# A nanobody against the SOUL heme-binding protein

Target, the SOUL heme-binding protein from Otomorpha: MLKALGQVLFTGLQVPKYTTAESKGKDYEIRTYEAATWVSVTLKGTQGDAVMKEGFGKLFKYIQGENDKKVKVDMTAPVTCRIEPGAGPASESSFTVSFFIPQEHQADPPTPSSPGAGH

Starting nanobody (VHH): QVQLQESGGGLVQAGGSLRLSCAAAGRTDILNMIGWFRQAPGKEREFVGTMVLRIDYPYYADSVKGRFIISRDNAKNTVYLQMNSLKPEDTAVYYCAASRGLTVREEAYAYWGQGTQVTVSS

Folding the sequences together gives this model.
């Protein structure tokens, strides 16, 4: 099963440093991001758009203060989705939705309160 | 520059429903969220709910969760607040507000409508 990576881009947000490792015309680019901590949530499902929205929702709550420090955290771009297919064609896939923890929180990131989320 | 215009306010009996609209015009491409705040007489303005536009994700204050529904028209720059099972404590001036950020904090909403009155009678 193929892994897949998706993203949601928002304007005006902090973006982690990267270099472009590969670009194949207009179809895509491959980026190498600097080593940093990302906050992620992993969900199981078969409907990619619905699972991505659910994962975003958990991360959105994290930035509103649903974390161990009860602090608001600015969200960054991109919000990524890594898809790992399940065994066999009828199995659910595993979706990991992530965003870069903003630089001001990198040294001691708040821990998410939501199940399946972490850094 | 962004302009917001609310409509749909009015008088309704407890248990009833009302739908507010917020039309956005101008530089709407810079907005990440359009949401709703309300202010009851003698109280501070409070958050009601917001729509994260690019992912079509609504987020609500606990006090209205399950009763209010935020939606948008993909063909228009309009966000709706469907208010169901209304209670007298929902009586307030409702404001549409827009933010270039993703943190739900009143001061992060830079653009505001003029407000529309919602009155819920018992």
């Amino acid at each position: 099963m193929l892994k897949a990576l998706g993203q949601v881009l928002f304007t005006g947000l902090q973006v982690p440093k990267y270099t472009t490792a590969e670009s194949k015309g207009k179809d895509y680019e491959i980026r190498t991001y600097e080593a940093a901590t990302w906050v992620s949530v992993t969900l199981k499902g078969t409907q990619g758009d619905a699972v991505m929205k659910e994962g975003f929702g958990k991360l959105f709550k994290y930035i509103q203060g649903e974390n161990d420090k009860k602090v608001k955290v600015d969200m960054t771009a991109p919000v990524t989705c890594r898809i790992e297919p399940g065994a066999g064609p009828a199995s659910e896939s595993s979706f990991t939705v992530s965003f870069f923890i903003p630089q001001e929180h990198q040294a001691d990131p708040p821990t998410p309160s939501s199940p399946g989320a972490g850094h | 520059q962004v302009q917001l215009q609310e409509s749909g306010g009015g008088l309704v009996q407890a248990g009833g429903s009302l739908r507010l609209s917020c039309a956005a015009a101008g530089r709407t491409d810079i907005l990440n969220m359009i949401g709703w705040f309300r202010q009851a007489p003698g109280k501070e303005r409070e958050f009601v709910g917001t729509m994260v536009l690019r992912i079509d994700y609504p987020y609500y204050a606990d006090s209205v969760k399950g009763r209010f529904i935020i939606s948008r028209d993909n063909a228009k720059n309009t966000v709706y607040l469907q208010m169901n099972s209304l209670k007298p404590e929902d009586t307030a001036v409702y404001y549409c507000a827009a933010s270039r950020g993703l943190t739900v904090r009143e001061e992060a909403y830079a653009y505001w409508g003029q407000g529309t009155q919602v009155t819920v009678s018992s």

The site centers on a helical stretch of the target bearing K53, F56, G57, F60, K61, I63 and Q64. Nearby are V8 on a strand and the loop residues F10, T11, L13 and K72 through M75. The binder's CDR1 and CDR2 loops lie against the phenylalanines, while CDR3 extends from F10 and F60 to the K72 loop. Numbering is sequential along each chain and follows no antibody scheme.

All structures and outcomes here are computed predictions, not experimental results. Each variant is made from the best design so far and compared with it.

## The aromatic patch

What is the combined effect of I30G, V52P and L102K on binding?

Prediction: Negative, by a wide margin, so the starting design stays. Binder I30 only grazes target T11, but V52 in CDR2 rests on target F10, F56 and F60, and L102 in CDR3 on F10, F60 and M75. The variant cannot be placed reliably. A charged lysine or rigid proline may disrupt this nonpolar contact, though no single mutation can be blamed.

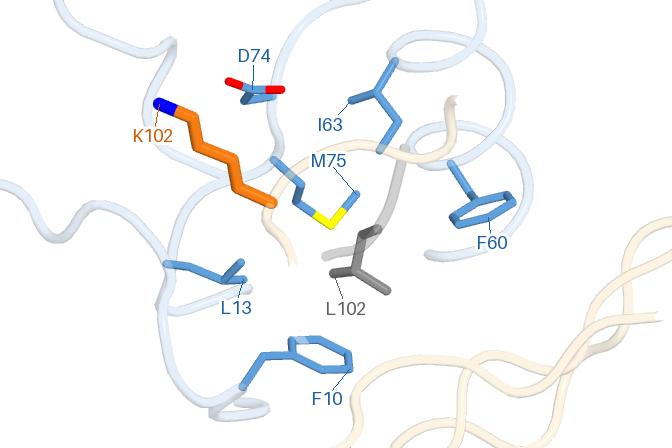
L102K is laid onto the earlier design's pose, with the old side chain gray, the new one orange and target residues, including F10, F60 and M75, blue. In every panel, a dashed line is a polar contact in that particular model; a bond that most other predictions lack is treated as absent in the text.

Would dropping V104W from the panel mean missing a better binder?

Prediction: No, drop it; modelled binding declines sharply. V104 in CDR3 sits against target F60 and Q64, and its backbone hydrogen-bonds to Q64 and K72. With tryptophan, no dependable complex emerges, suggesting that the large ring does not fit where the loop runs so close to the target.

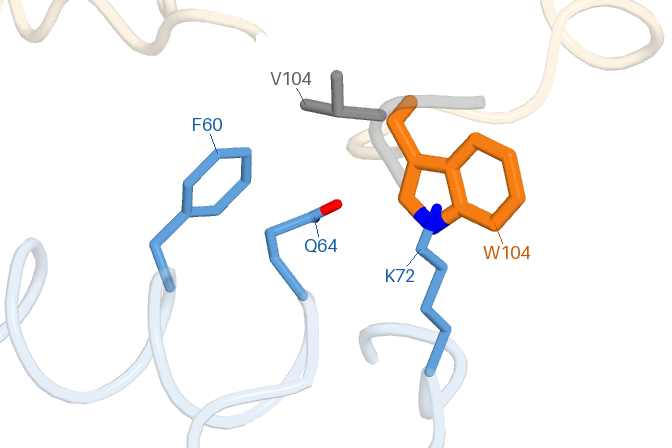
V104W is shown with target F60, Q64 and K72.

Could Y57V boost binding to the target?

Prediction: No, binding is expected to stay level, and the mutation is not kept. Y57 in CDR2 covers target K53, F56, G57 and F60, whereas valine reaches only the first two. Binder R54, D56 and T103 also lose contacts, and binder K65 nears the like-charged target K61. These losses do not explain the level result, but the ring appears dispensable.

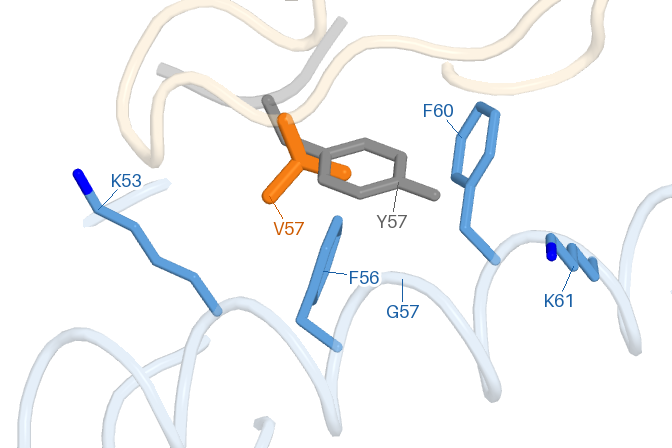
Y57V is shown with target K53, F56, G57, F60 and K61.

How does V52T affect binding?

Prediction: Negatively, so valine stays. Binder V52 touches target F10, F56 and F60, while the threonine variant has no trustworthy placement. The two side chains are nearly the same size, so the likely cost is putting a hydroxyl among rings that offer it no good hydrogen-bond partner.

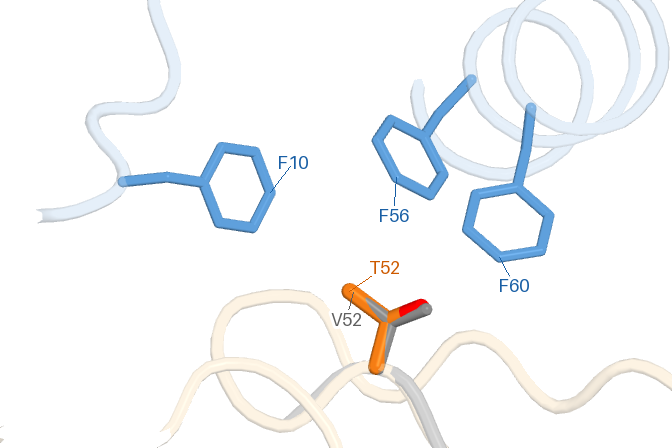
V52T is laid onto the earlier design's pose beside target F10, F56 and F60.

## CDR3 and the neighboring loops

If L102N is left off the panel, is a better binder lost?

Prediction: No, leave it off; predicted binding declines. Binder L102 nestles among target F10, F60 and M75, with a backbone hydrogen bond to Q64. Asparagine leaves the binding arrangement uncertain. Its amide is probably too polar for these oily neighbors.

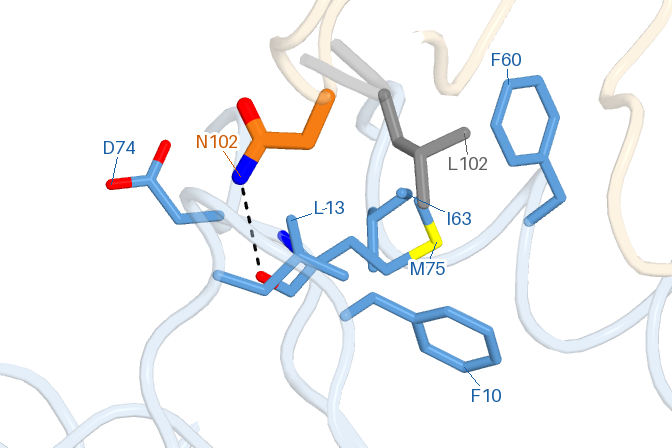
L102N is shown with target residues including F10, F60 and M75.

Could T103I strengthen the binder's hold on the target?

Prediction: Yes, computed binding improves, and this becomes the best design so far. T103 in CDR3 leans on target K72 and hydrogen-bonds to D74. Isoleucine gives up that bond, keeps K72 and reaches target I63. The added nonpolar contact seems to outweigh a hydrogen bond that water could replace.

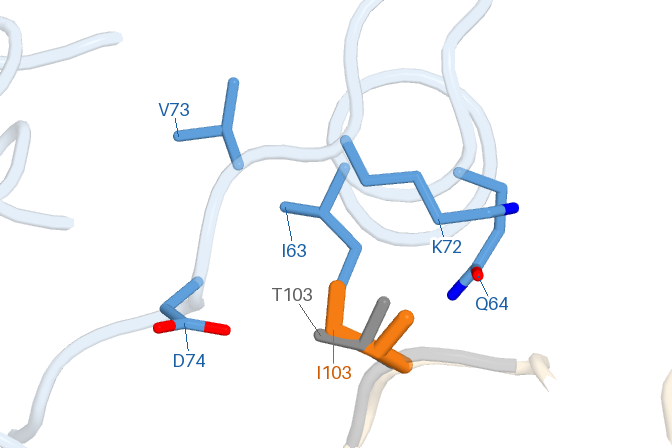
T103I is shown with target I63, Q64, K72, V73 and D74.

What does L102F do to binding?

Prediction: Neutral, so leucine stays. Phenylalanine retains target F60, M75 and the backbone bond to Q64, but trades F10 for L13. Binder N32 and V52 also lose touch with target F10, and N32 loses a hydrogen bond to the target T11 backbone. A larger nonpolar group apparently fits, without net benefit.

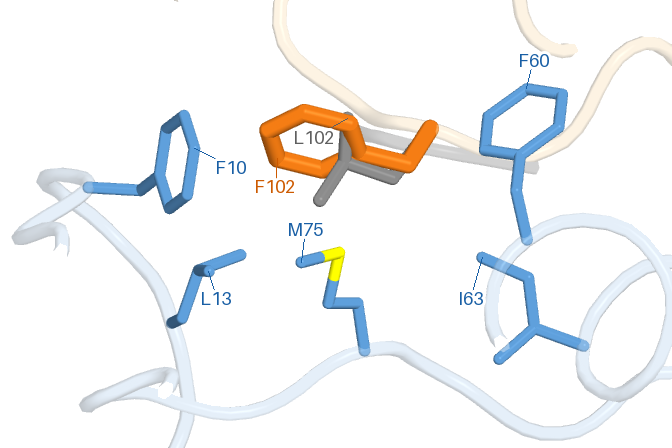
L102F is shown with target F10, L13, F60, I63 and M75.

Would skipping the variant with R54E, Y57F and A108R mean missing a better binder?

Prediction: Yes; it is predicted to bind better, and all three mutations join T103I. In CDR2, E54 keeps arginine's contact with target F10 and adds V8, while F57 holds target F56, G57 and F60 but lets go of K53. In CDR3, A108 has no steady partner, whereas R108 forms a salt bridge with target D74. That charge pair is a plausible contributor, but the mutations are not tested separately.

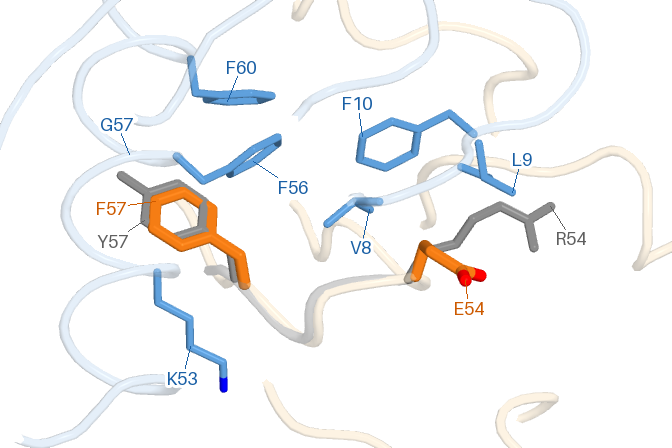
Y57F and R54E are shown with target residues including V8, F10, F56 and F60.

Could L102Y, I103V and V104D together boost binding?

Prediction: No, expected binding falls steeply, and none is kept. Before mutation, these CDR3 residues span target F10, F60, I63, Q64 and the K72 loop; afterward, no reliable pose is found. An aspartate beside target F60 may be costly, though its effect cannot be separated from the other two changes.

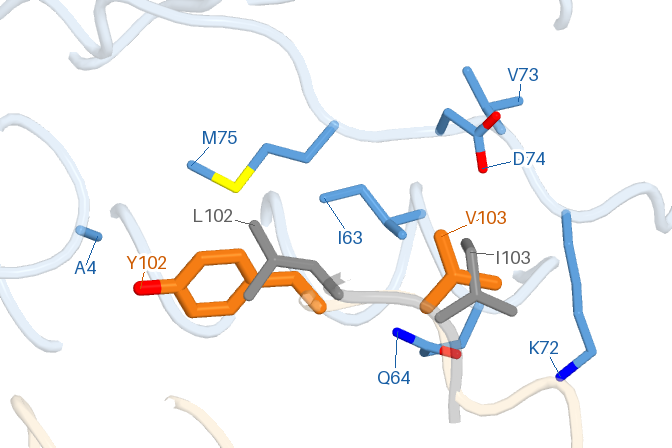
L102Y and I103V are shown with target residues including I63, Q64, K72 and M75.

## The center and its charged rim

What is the effect of V52R on binding?

Prediction: Negative, and strongly so; valine stays. Binder V52 is tucked against the target's three phenylalanines, and the arginine variant has no convincing fit. Together with V52T, this suggests a need for a nonpolar side chain, with arginine's length and charge compounding the mismatch.

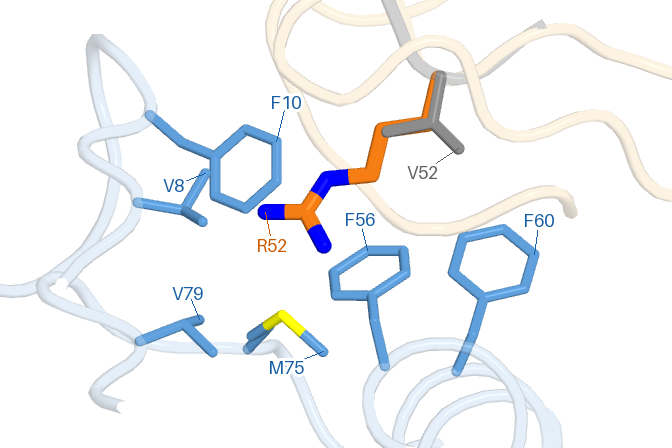
V52R is laid onto the earlier design's pose among target residues including F10, F56 and F60.

Would removing R105D from the panel mean overlooking a better binder?

Prediction: Yes, keep it; modelled binding improves, making this the best design so far. R105 in CDR3 lies against target K72, positive beside positive. Aspartate preserves the contact and forms a salt bridge, so turning repulsion into attraction probably explains the gain. Elsewhere, binder I55 reaches target V8 and binder F57 regains target K53, while binder I103 loses a contact with target D74.

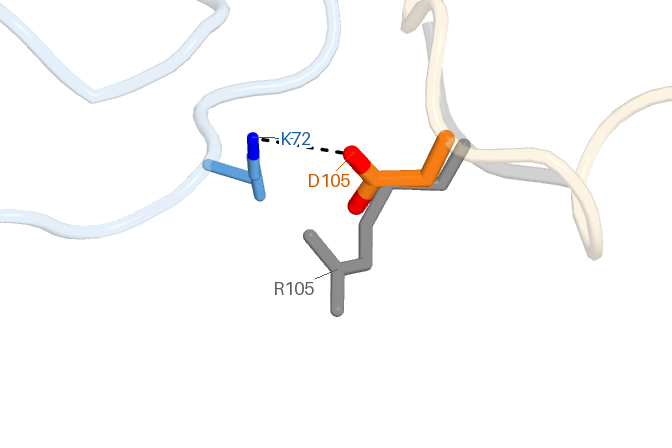
R105D is shown with target K72.

Could R100K tighten binding?

Prediction: No, computed binding stays about level, and arginine is retained. Either side chain at this CDR3 position only brushes target T11 and L13. A swap that preserves charge at the edge of the interface presumably has little to alter.

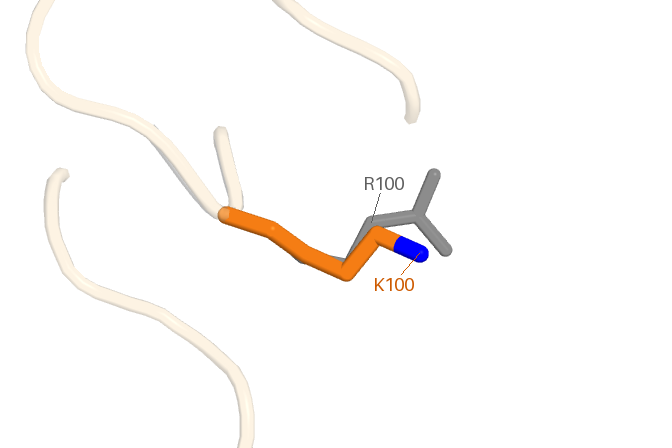
R100K is shown with no target residue near enough to draw.

## Around target F60

What is the effect of M33I?

Prediction: Neutral, so methionine stays. M33 in CDR1 touches target F60, whereas the shorter isoleucine makes no consistent contact. That particular contact therefore seems to contribute little.

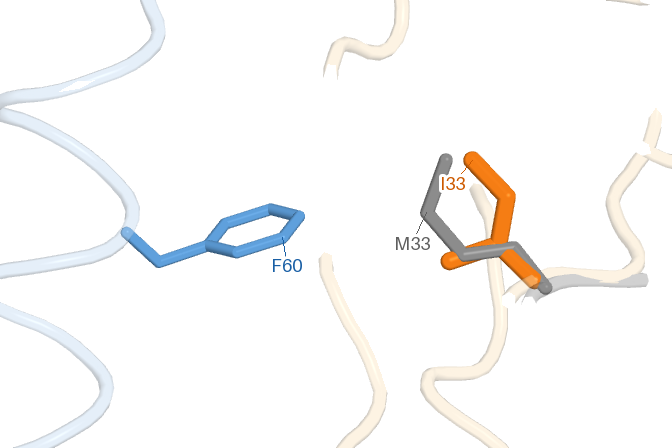
M33I is shown with target F60.

Would setting L102I aside mean missing a better binder?

Prediction: No, set it aside; predicted binding weakens. Isoleucine keeps leucine's contacts with target F10, F60, M75 and Q64, and adds I63. Meanwhile, binder I103 shifts from target I63 to D74, and binder F57 loses target K53. Branching next to the backbone may disturb the neighboring residue's fit, although the contacts do not clearly account for the decline.

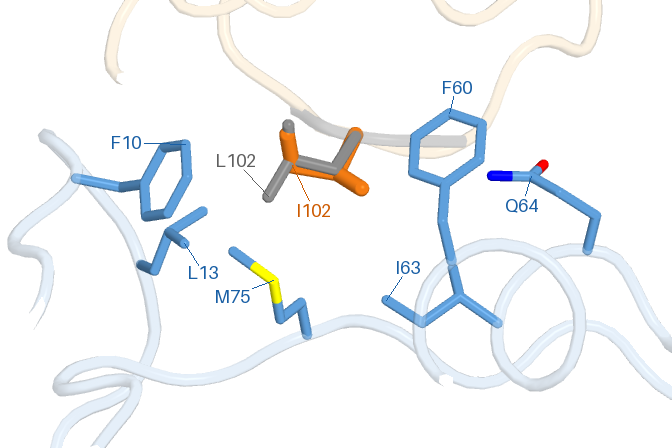
L102I is shown with target residues including F10, F60, I63 and M75.

Could M33W boost the binder's affinity?

Prediction: No, expected affinity drops sharply, and the mutation is discarded. Binder M33 reaches target F60, but the tryptophan variant cannot be positioned with confidence. Since isoleucine is tolerated without that contact, crowding is a likelier cause than the loss of methionine.

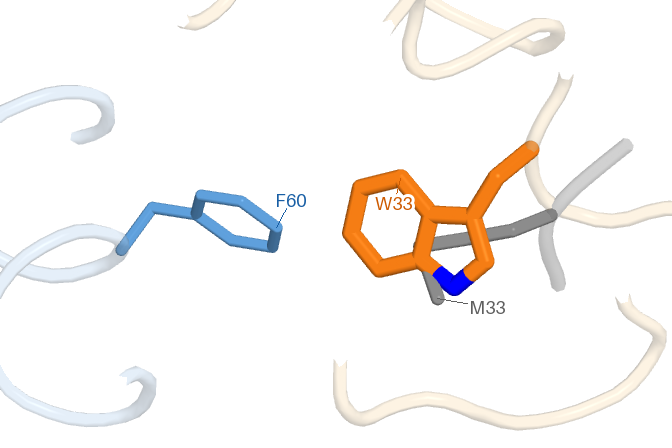
M33W is shown with target F60.

What is the effect of L102D on binding?

Prediction: Negative, by a large margin, so leucine stays. Aspartate keeps target M75 and the backbone bond to Q64 but loses F10 and F60. Binder N32, V52 and D56 also lose contacts, although binder Y59 gains target Q64. Stripping water from a carboxylate in this nonpolar pocket is probably expensive, consistent with the milder decline for uncharged asparagine.

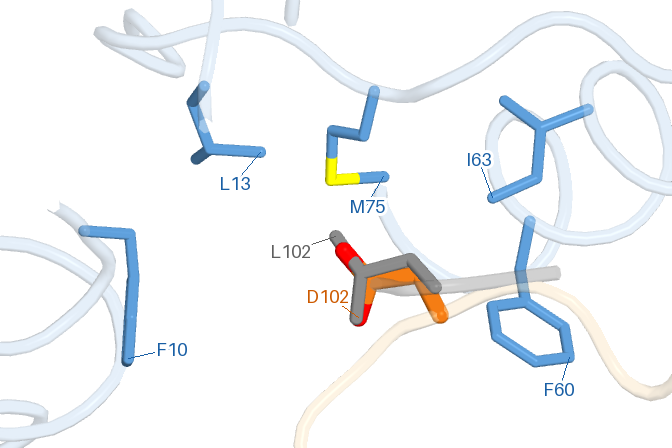
L102D is shown with target F10, L13, F60, I63 and M75.

## The whole interface

The best design overall carries R54E, Y57F, T103I, R105D and A108R. It is predicted to bind far better than the starting design, and its interface is modelled with confidence.

Final sequence: QVQLQESGGGLVQAGGSLRLSCAAAGRTDILNMIGWFRQAPGKEREFVGTMVLEIDFPYYADSVKGRFIISRDNAKNTVYLQMNSLKPEDTAVYYCAASRGLIVDEERYAYWGQGTQVTVSS

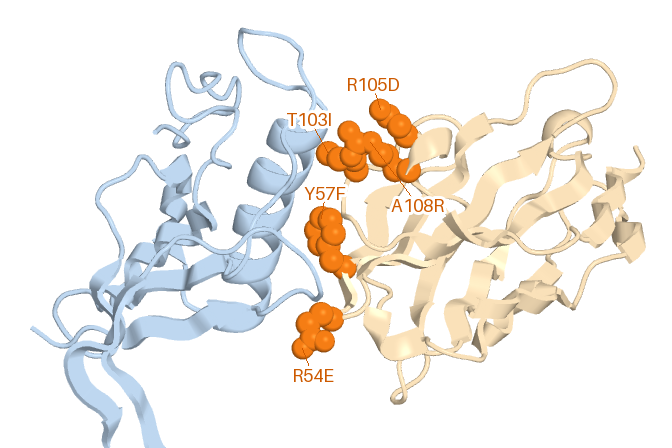
The whole final complex is shown with the target pale blue, the binder pale orange and the side chains that differ from the start as orange spheres.

The predictions favor a closely fitted nonpolar center against target F10, F56, F60 and M75, carried by binder positions 52, 102 and 104. Valine suits 52 and 104. Leucine suits 102, where phenylalanine does about as well and isoleucine does worse. The binder's backbone at 102 and 104 hydrogen-bonds to target Q64, and isoleucine at 103 extends the nonpolar surface to target I63.

At the rim, the predictions favor complementary charges: aspartate at binder 105 opposite target K72, and possibly arginine at 108 opposite target D74, which is tested only alongside binder E54 and F57. There is some latitude elsewhere in the binder, with isoleucine tolerated at 33, valine at 57 and lysine at 100. The changes to avoid, by these predictions, are polar or charged side chains at 52 and 102, tryptophan at 33 or 104, and a positive charge facing target K72.